Nanobody mutations at the interface with a phage decoration protein

The target is bacteriophage lambda head decoration protein D, from Bilophila: MSKIIVNTEVMGPDFSELVLHELNYEWSREVVTLAASEKELPFGLVLMREAGKYKPLTESTVSEAQKLGGDPIAVLITGLPAGESDQTGTVIRRGAILNGAALKFDASVTTLQAEAKLALSDLGIVIKE

The starting nanobody, numbered sequentially like the target, is: QVQLVESGGGLVQAGGSLRLSCAASGSISSVIIMGWYRQAPGKQRELVATINIYDDTIYADSVKGRFTISRDNAKNTVYLQMNSLKPEDTAVYYCRHLTFTGYEQLYYWGQGTQVTVSS

Predicted complex (target, then binder):
């Protein structure tokens, strides 16, 4: 399933630290809806799509992200403030090489970060350590 | 078109070792991620390990420390060294290669090789 990818936008030093290479930036990026969050959503945060909206990937949902046919996960490349409304953001969804050290995880992800990286790798996101 | 052939499965006693091989042929220049998956009877297929074009490896927690993924680019072959095998590792093991051609991601699967670990 493919989507129209928003064009290249330079996101400053955080972008170049996280995104080492994009195989085709028109293909790797998607504009998505992030669900309202009481916490700031930082650049590099690993997300999971639930019911058409992206939320932080949590420890309890990592195993769902690993299953074939599970909800897609992605990496946020537009930091977003806390708020009571849904927001629009841009994610890396596929076809990119990311710096593994620059990924961010929700505080709940304490033991399964490697499993989350497996799920990203399954989607064609190369994680360079 | 990529074709993958797994080998090296078999019957082994708990605590033993096996080495699986996945030989790739065809249009392999676009491969960016190689992985091993397994499926036990009645369960969903699960990701075991991946290796990428930089040779960075990622493992499922259930196999970390016991399994090692590696590759030999000269032979176009990916390996899974499985040590300290447990009955819970019994499954059909599948090799998968992921390719990217600039406009699409494609997934190629092997036919699978059976690994059976007896008590």

All structures and binding effects here come from computation rather than measurement.

The first variant changes methionine 34 to glutamate in CDR1 and tyrosine 107 to phenylalanine in CDR3. Met34 has no stable target contact, and Tyr107 grazes the target's Asp122 and Leu123. The pair is predicted to improve binding and becomes the parent, the design on which further mutations are made. Glu34 makes no stable contact either, and Phe107 grazes only Asp122. The binder's Thr50 loses a hydrogen bond to target Ser121, and its Ile58 leaves target Ile127, so the contacts do not explain the gain.

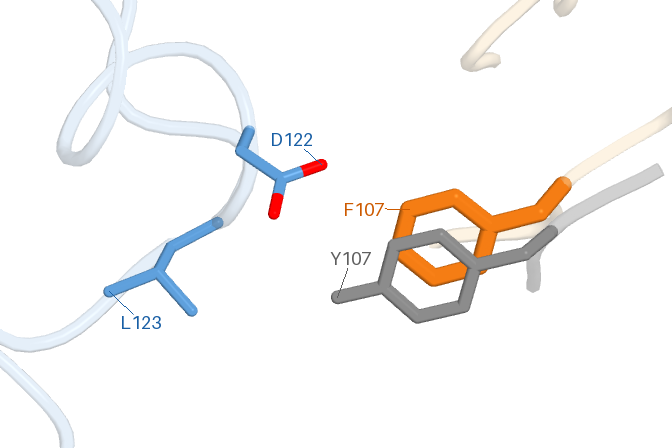
Tyrosine 107 to phenylalanine near Asp122 and Leu123, with the old side chain gray, the new one orange and target residues blue. These views use one predicted model apiece and draw its polar contacts as dashes; only those that persist from model to model count as bonds in the text.

Next come isoleucine 58 to methionine in CDR2 and glutamine 105 to glutamate in CDR3. Ile58 rests against the target's helical Lys117 and Leu118, while Gln105 touches its Trp27 and hydrogen-bonds to the backbone of Gly95 and Leu123. Predicted affinity decreases sharply, and the parent stays. No reliable binding arrangement emerges. Glutamate lacks glutamine's hydrogen-bond donor and methionine is more flexible than isoleucine, so either could be responsible.

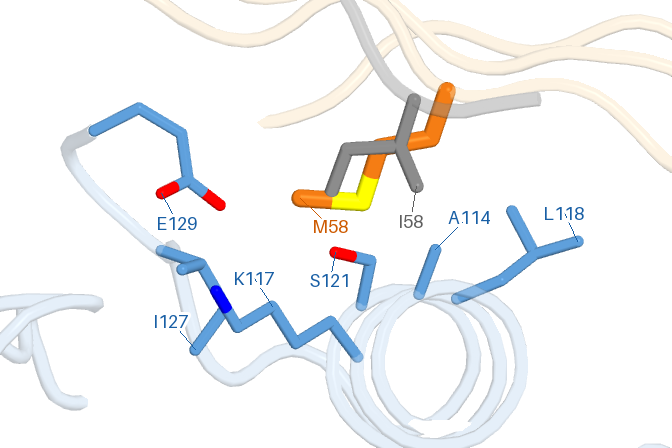
Isoleucine 58 to methionine near target Lys117, Leu118 and Ile127.

Arginine 96 to lysine alters a CDR3 residue that forms both a salt bridge and a backbone hydrogen bond with the target's Asp122. This variant ranks worse and is dropped. Lysine keeps the salt bridge but loses the hydrogen bond. Charge alone therefore seems insufficient, perhaps because arginine's broad guanidinium group can reach several acceptors at once.

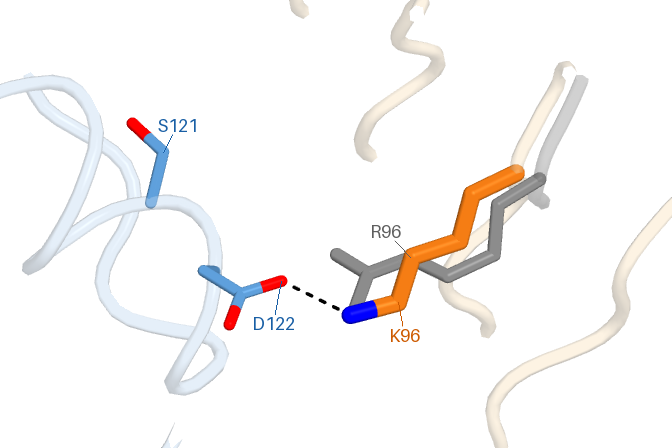
Arginine 96 to lysine beside target Ser121 and Asp122.

In CDR2, asparagine 52 to isoleucine is paired with aspartate 56 to histidine. Asn52 contacts the target's Val126 and hydrogen-bonds to the Ile127 backbone, while Asp56 contacts Lys128 and Glu129 and bonds to the latter's backbone. The variant is predicted to bind much more weakly and is discarded. Its placement is uncertain, plausibly because both links to the target backbone are disturbed.

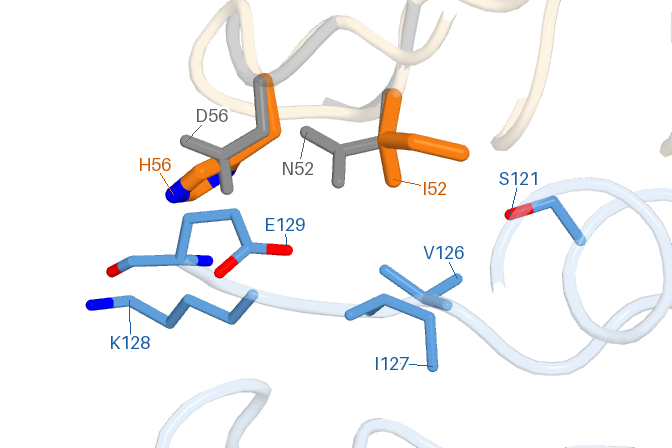
Asparagine 52 to isoleucine and aspartate 56 to histidine, overlaid on the parent's pose beside target Val126 through Glu129.

Another variant combines threonine 50 to valine, tyrosine 54 to phenylalanine, leucine 98 to phenylalanine and glutamate 104 to aspartate. In CDR2, Thr50 touches the target's Leu118 and Ser121, and Tyr54 covers its Ile97, Val126 and Lys128. In CDR3, Leu98 meets target Gly124 and Glu104 brushes target Trp27. The set is predicted to be strongly deleterious, leaving the parent unchanged. The model finds no convincing complex, and no single mutation can be blamed.

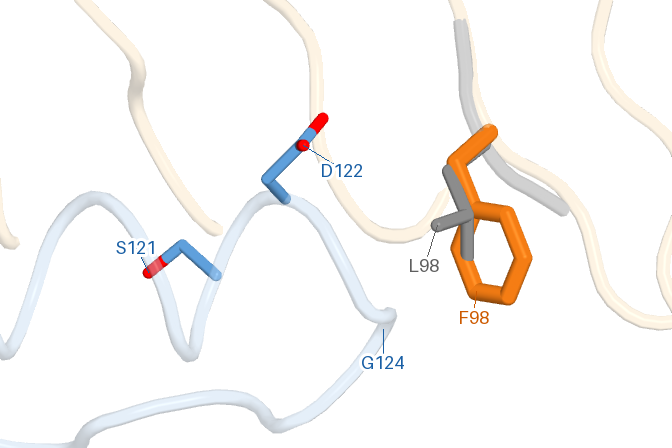
Leucine 98 to phenylalanine, overlaid on the parent's pose near target Ser121, Asp122 and Gly124.

Threonine 50 to glycine is then tried with tyrosine 103 to arginine. Thr50 lies against the target's Leu118 and Ser121, while Tyr103 in CDR3 only skims its Trp27. This pair ranks far worse and is not kept. With no dependable structure, we can only suppose that glycine sacrifices packing or arginine unsettles the loop.

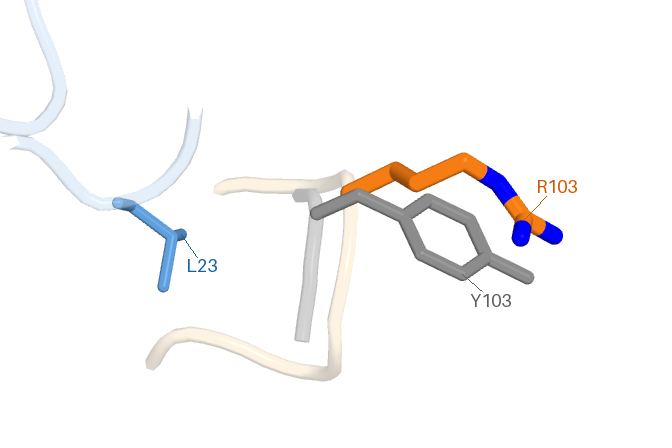
Tyrosine 103 to arginine, overlaid on the parent's pose near target Leu23.

Tyrosine 54 to glycine and arginine 96 to glutamine alter the ring covering the target's Ile97, Val126 and Lys128 and the charge paired with its Asp122. Together they are predicted to impair binding severely, so the parent stands. The binder has no well-defined position, which may reflect the loss of nonpolar surface, the salt bridge or both.

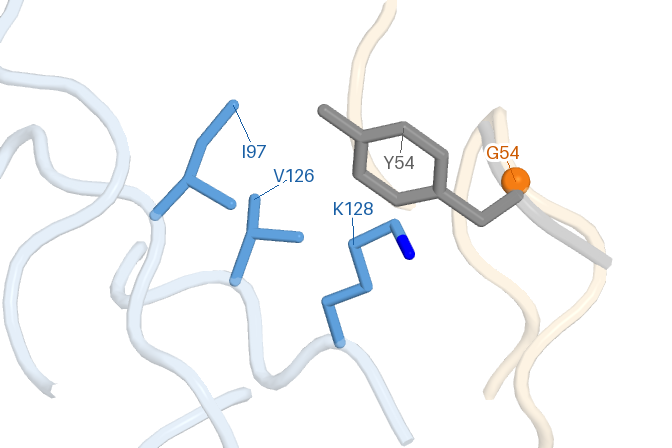
Tyrosine 54 to glycine, overlaid on the parent's pose near target Ile97, Val126 and Lys128.

Isoleucine 32 to valine shortens a CDR1 side chain that rests on the target's Val126. Predicted affinity increases greatly, and this variant becomes the parent. Val32 keeps that contact, while the binder's Phe100 gains target Ala96 and Val126 and its Gln105 gains target Gly124. Removing one methylene group may let the neighboring CDR3 settle closer.

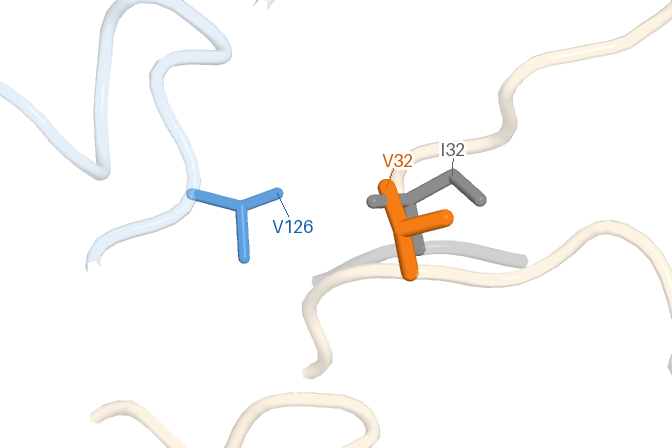
Isoleucine 32 to valine beside target Val126.

Leucine 106 to isoleucine concerns a CDR3 residue without lasting target contact. The change is predicted to be neutral and is not adopted. Ile106 also stays clear of the target, which probably explains the tolerance, although the binder's Gln105 loses contact with target Gly124.

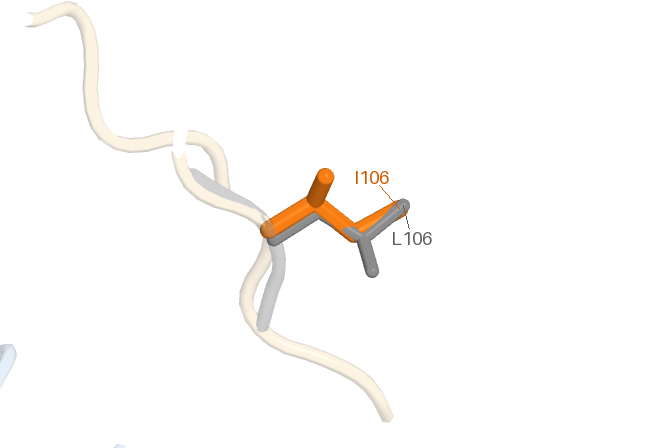
Leucine 106 to isoleucine, with no target residue close enough to draw.

Glycine 102 to glutamate adds a charge where CDR3 just brushes the target's Leu23. The variant ranks about the same, and the parent is retained. Glu102 likewise brushes Leu23, while the binder's Ile33 and Gln105 lose target Gly124. This peripheral position seems to have room for a side chain but little use for this one.

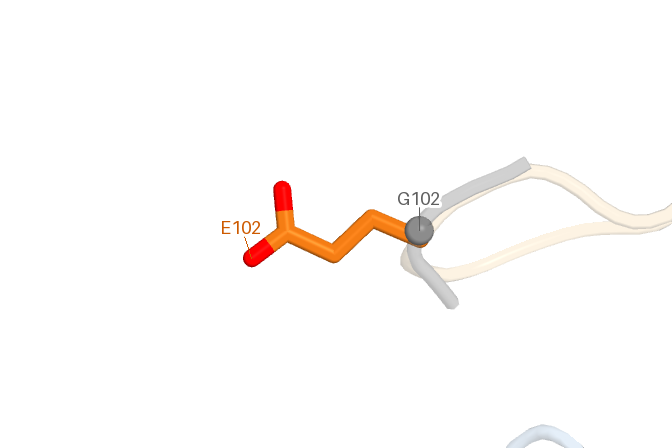
Glycine 102 to glutamate, with no target residue near enough to show.

Asparagine 52 to isoleucine now appears alone, replacing the residue that touches the target's Val126 and bonds to its Ile127 backbone. It is predicted to impair binding greatly and is rejected. No reliable complex is obtained. Isoleucine's side chain cannot hydrogen-bond, so it likely leaves a backbone group on the target strand unsatisfied. This could also explain the earlier pairing with His56, whose own effect remains unknown.

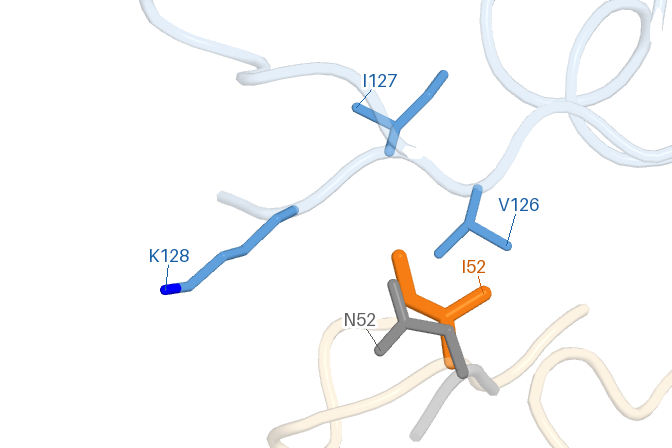
Asparagine 52 to isoleucine, overlaid on the parent's pose beside target Val126, Ile127 and Lys128.

The next variant carries aspartate 56 to glutamate, arginine 96 to phenylalanine, leucine 98 to proline and tyrosine 103 to glycine. The old residues respectively engage the target's Glu129 backbone, Asp122, Gly124 and Asn24. It ranks much worse and is set aside. Its binding mode is unresolved. Losing the salt bridge or distorting CDR3 with proline could each contribute.

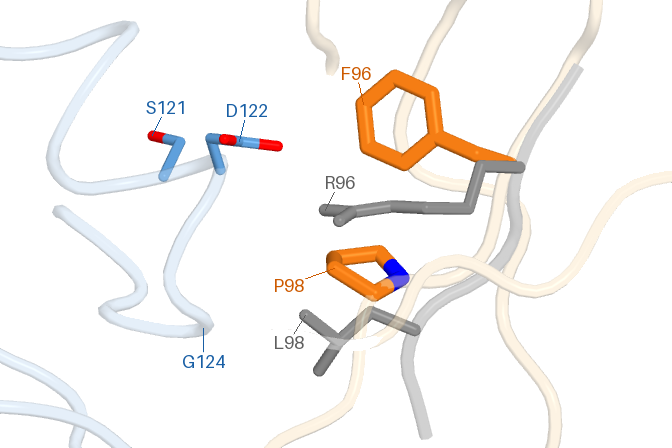
Leucine 98 to proline and arginine 96 to phenylalanine, overlaid on the parent's pose near target Ser121, Asp122 and Gly124.

Threonine 50 to tryptophan enlarges a side chain lying against the target's Leu118. Predicted affinity decreases steeply, and the parent remains. The model cannot place this binder with confidence, probably because the indole is too bulky to fit against the helix. The variants with valine and glycine here also ranked far worse, but carried other mutations.

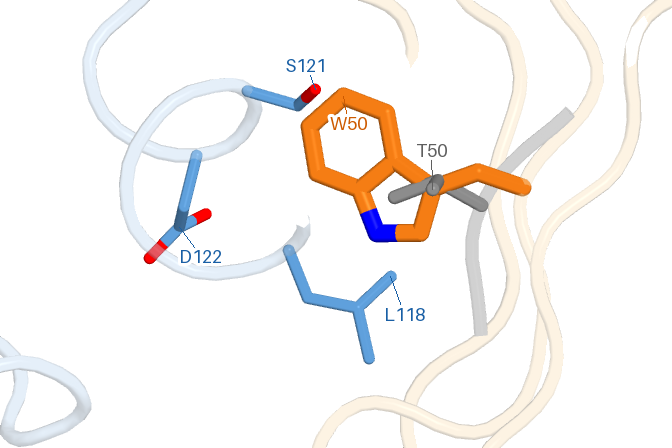
Threonine 50 to tryptophan near target Leu118, Ser121 and Asp122.

Tyrosine 54 to phenylalanine and leucine 98 to phenylalanine return, with phenylalanine 100 to lysine and phenylalanine 107 to arginine. Tyr54 covers the target's Ile97, Val126 and Lys128, Leu98 meets its Gly124, and Phe107 grazes its Asp122. Phe100 in CDR3 spans target His21, Leu23, Gly95, Ala96 and Val126. This variant is predicted to bind far more weakly and is discarded. It yields no trustworthy structure. A charged lysine on that largely nonpolar patch is one suspect among several.

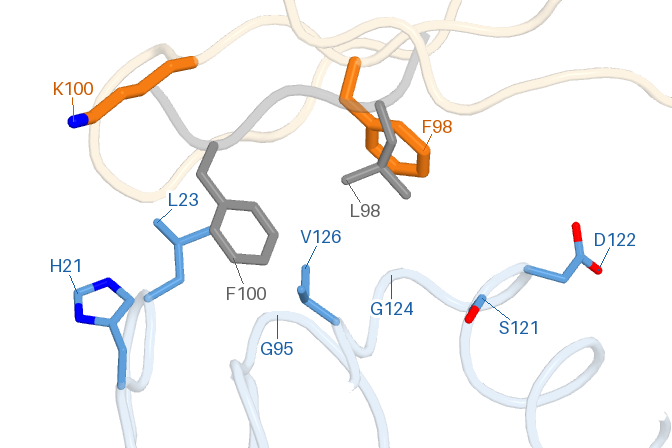
Phenylalanine 100 to lysine and leucine 98 to phenylalanine, overlaid on the parent's pose near target Leu23, Gly124 and Val126.

Isoleucine 33 to leucine is combined with tyrosine 54 to phenylalanine, phenylalanine 100 to methionine and glycine 102 to glutamate. Ile33 in CDR1 touches the target's Ser121, Gly124 and Val126, and the other three have the contacts described above. The combination is predicted to be neutral, so the parent stays. Leu33 keeps target Ser121 and Val126, Phe54 keeps Ile97 and Lys128, Met100 keeps Leu23, Gly95 and Ala96, and Glu102 brushes Leu23. The binder's Arg96 gains a hydrogen bond to the target's Ser121 backbone. Preserving nonpolar character may explain the tolerance. Since Phe54 is accepted here, suspicion in its two earlier variants shifts toward their other mutations, including the shared Phe98.

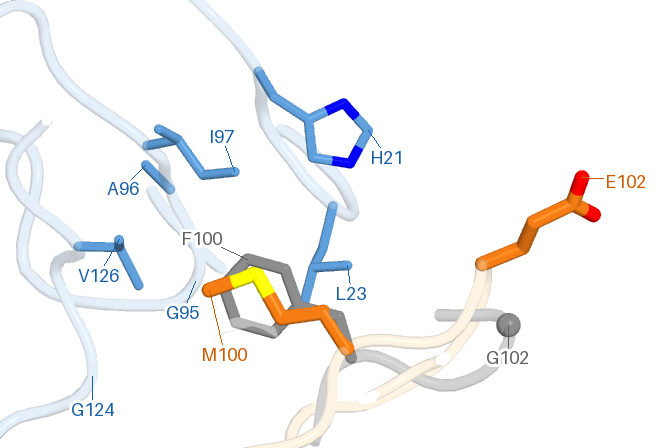
Phenylalanine 100 to methionine and glycine 102 to glutamate near target Leu23, Gly95 and Ala96.

Isoleucine 28 to threonine, serine 30 to glycine and isoleucine 33 to glutamate in CDR1 accompany threonine 101 to serine in CDR3. Only Ile33 has stable target contacts, with Ser121, Gly124 and Val126. The set is predicted to be beneficial and is carried forward. Glu33 hydrogen-bonds to target Ser121 and still touches Val126, while the other three remain off the interface. The binder's Arg96 trades its backbone hydrogen bond from target Asp122 to Ser121, and its Tyr54 loses target Val126. The new polar contacts may help, but no mutation is isolated.

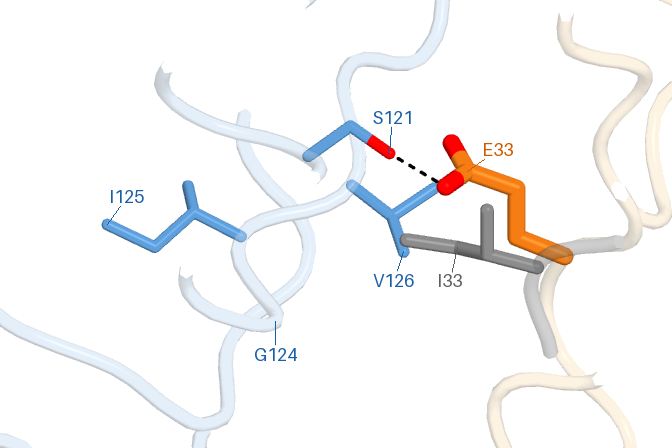
Isoleucine 33 to glutamate beside target Ser121, Gly124 and Val126.

This variant is the best overall and is predicted to bind far more tightly than the start, with a confidently modelled interface. It carries Thr28, Gly30, Val32, Glu33, Glu34, Ser101 and Phe107: QVQLVESGGGLVQAGGSLRLSCAASGSTSGVVEEGWYRQAPGKQRELVATINIYDDTIYADSVKGRFTISRDNAKNTVYLQMNSLKPEDTAVYYCRHLTFSGYEQLFYWGQGTQVTVSS

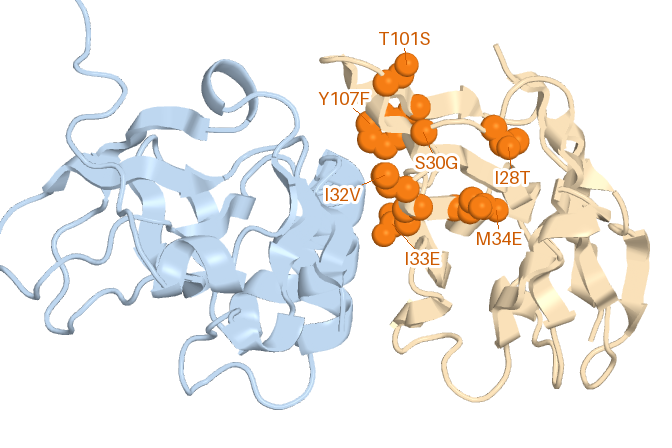
The final complex, with the target pale blue, the binder pale orange and side chains that differ from the start as orange spheres.

The predictions favor a binder that pairs nonpolar packing with well-placed hydrogen bonds. Along the target's helix, Leu118 is covered by the binder's Leu47, Thr50 and Ile58, with the small threonine preferred to tryptophan. Target Ser121 and Asp122 take polar partners, supplied by the binder's Glu33, Tyr37 and Arg96, and arginine is favored over lysine. The target's backbone receives hydrogen bonds from binder Asn52 at Ile127, Asp56 at Glu129, and Gln105 at Gly95 and Leu123.

Around the target's Ile97 and Val126, the predictions favor valine over isoleucine at binder position 32, and appear to suit an aromatic ring at 54. The patch around target Leu23 and Ala96 seems to want a large nonpolar residue at binder position 100, while the substitutions tried at 102 and 106 matter little. The clearest things to avoid are isoleucine at 52, tryptophan at 50 and lysine at 96. Replacing Asp56, Leu98 or Gln105 also calls for caution, though that evidence comes only from combined mutations.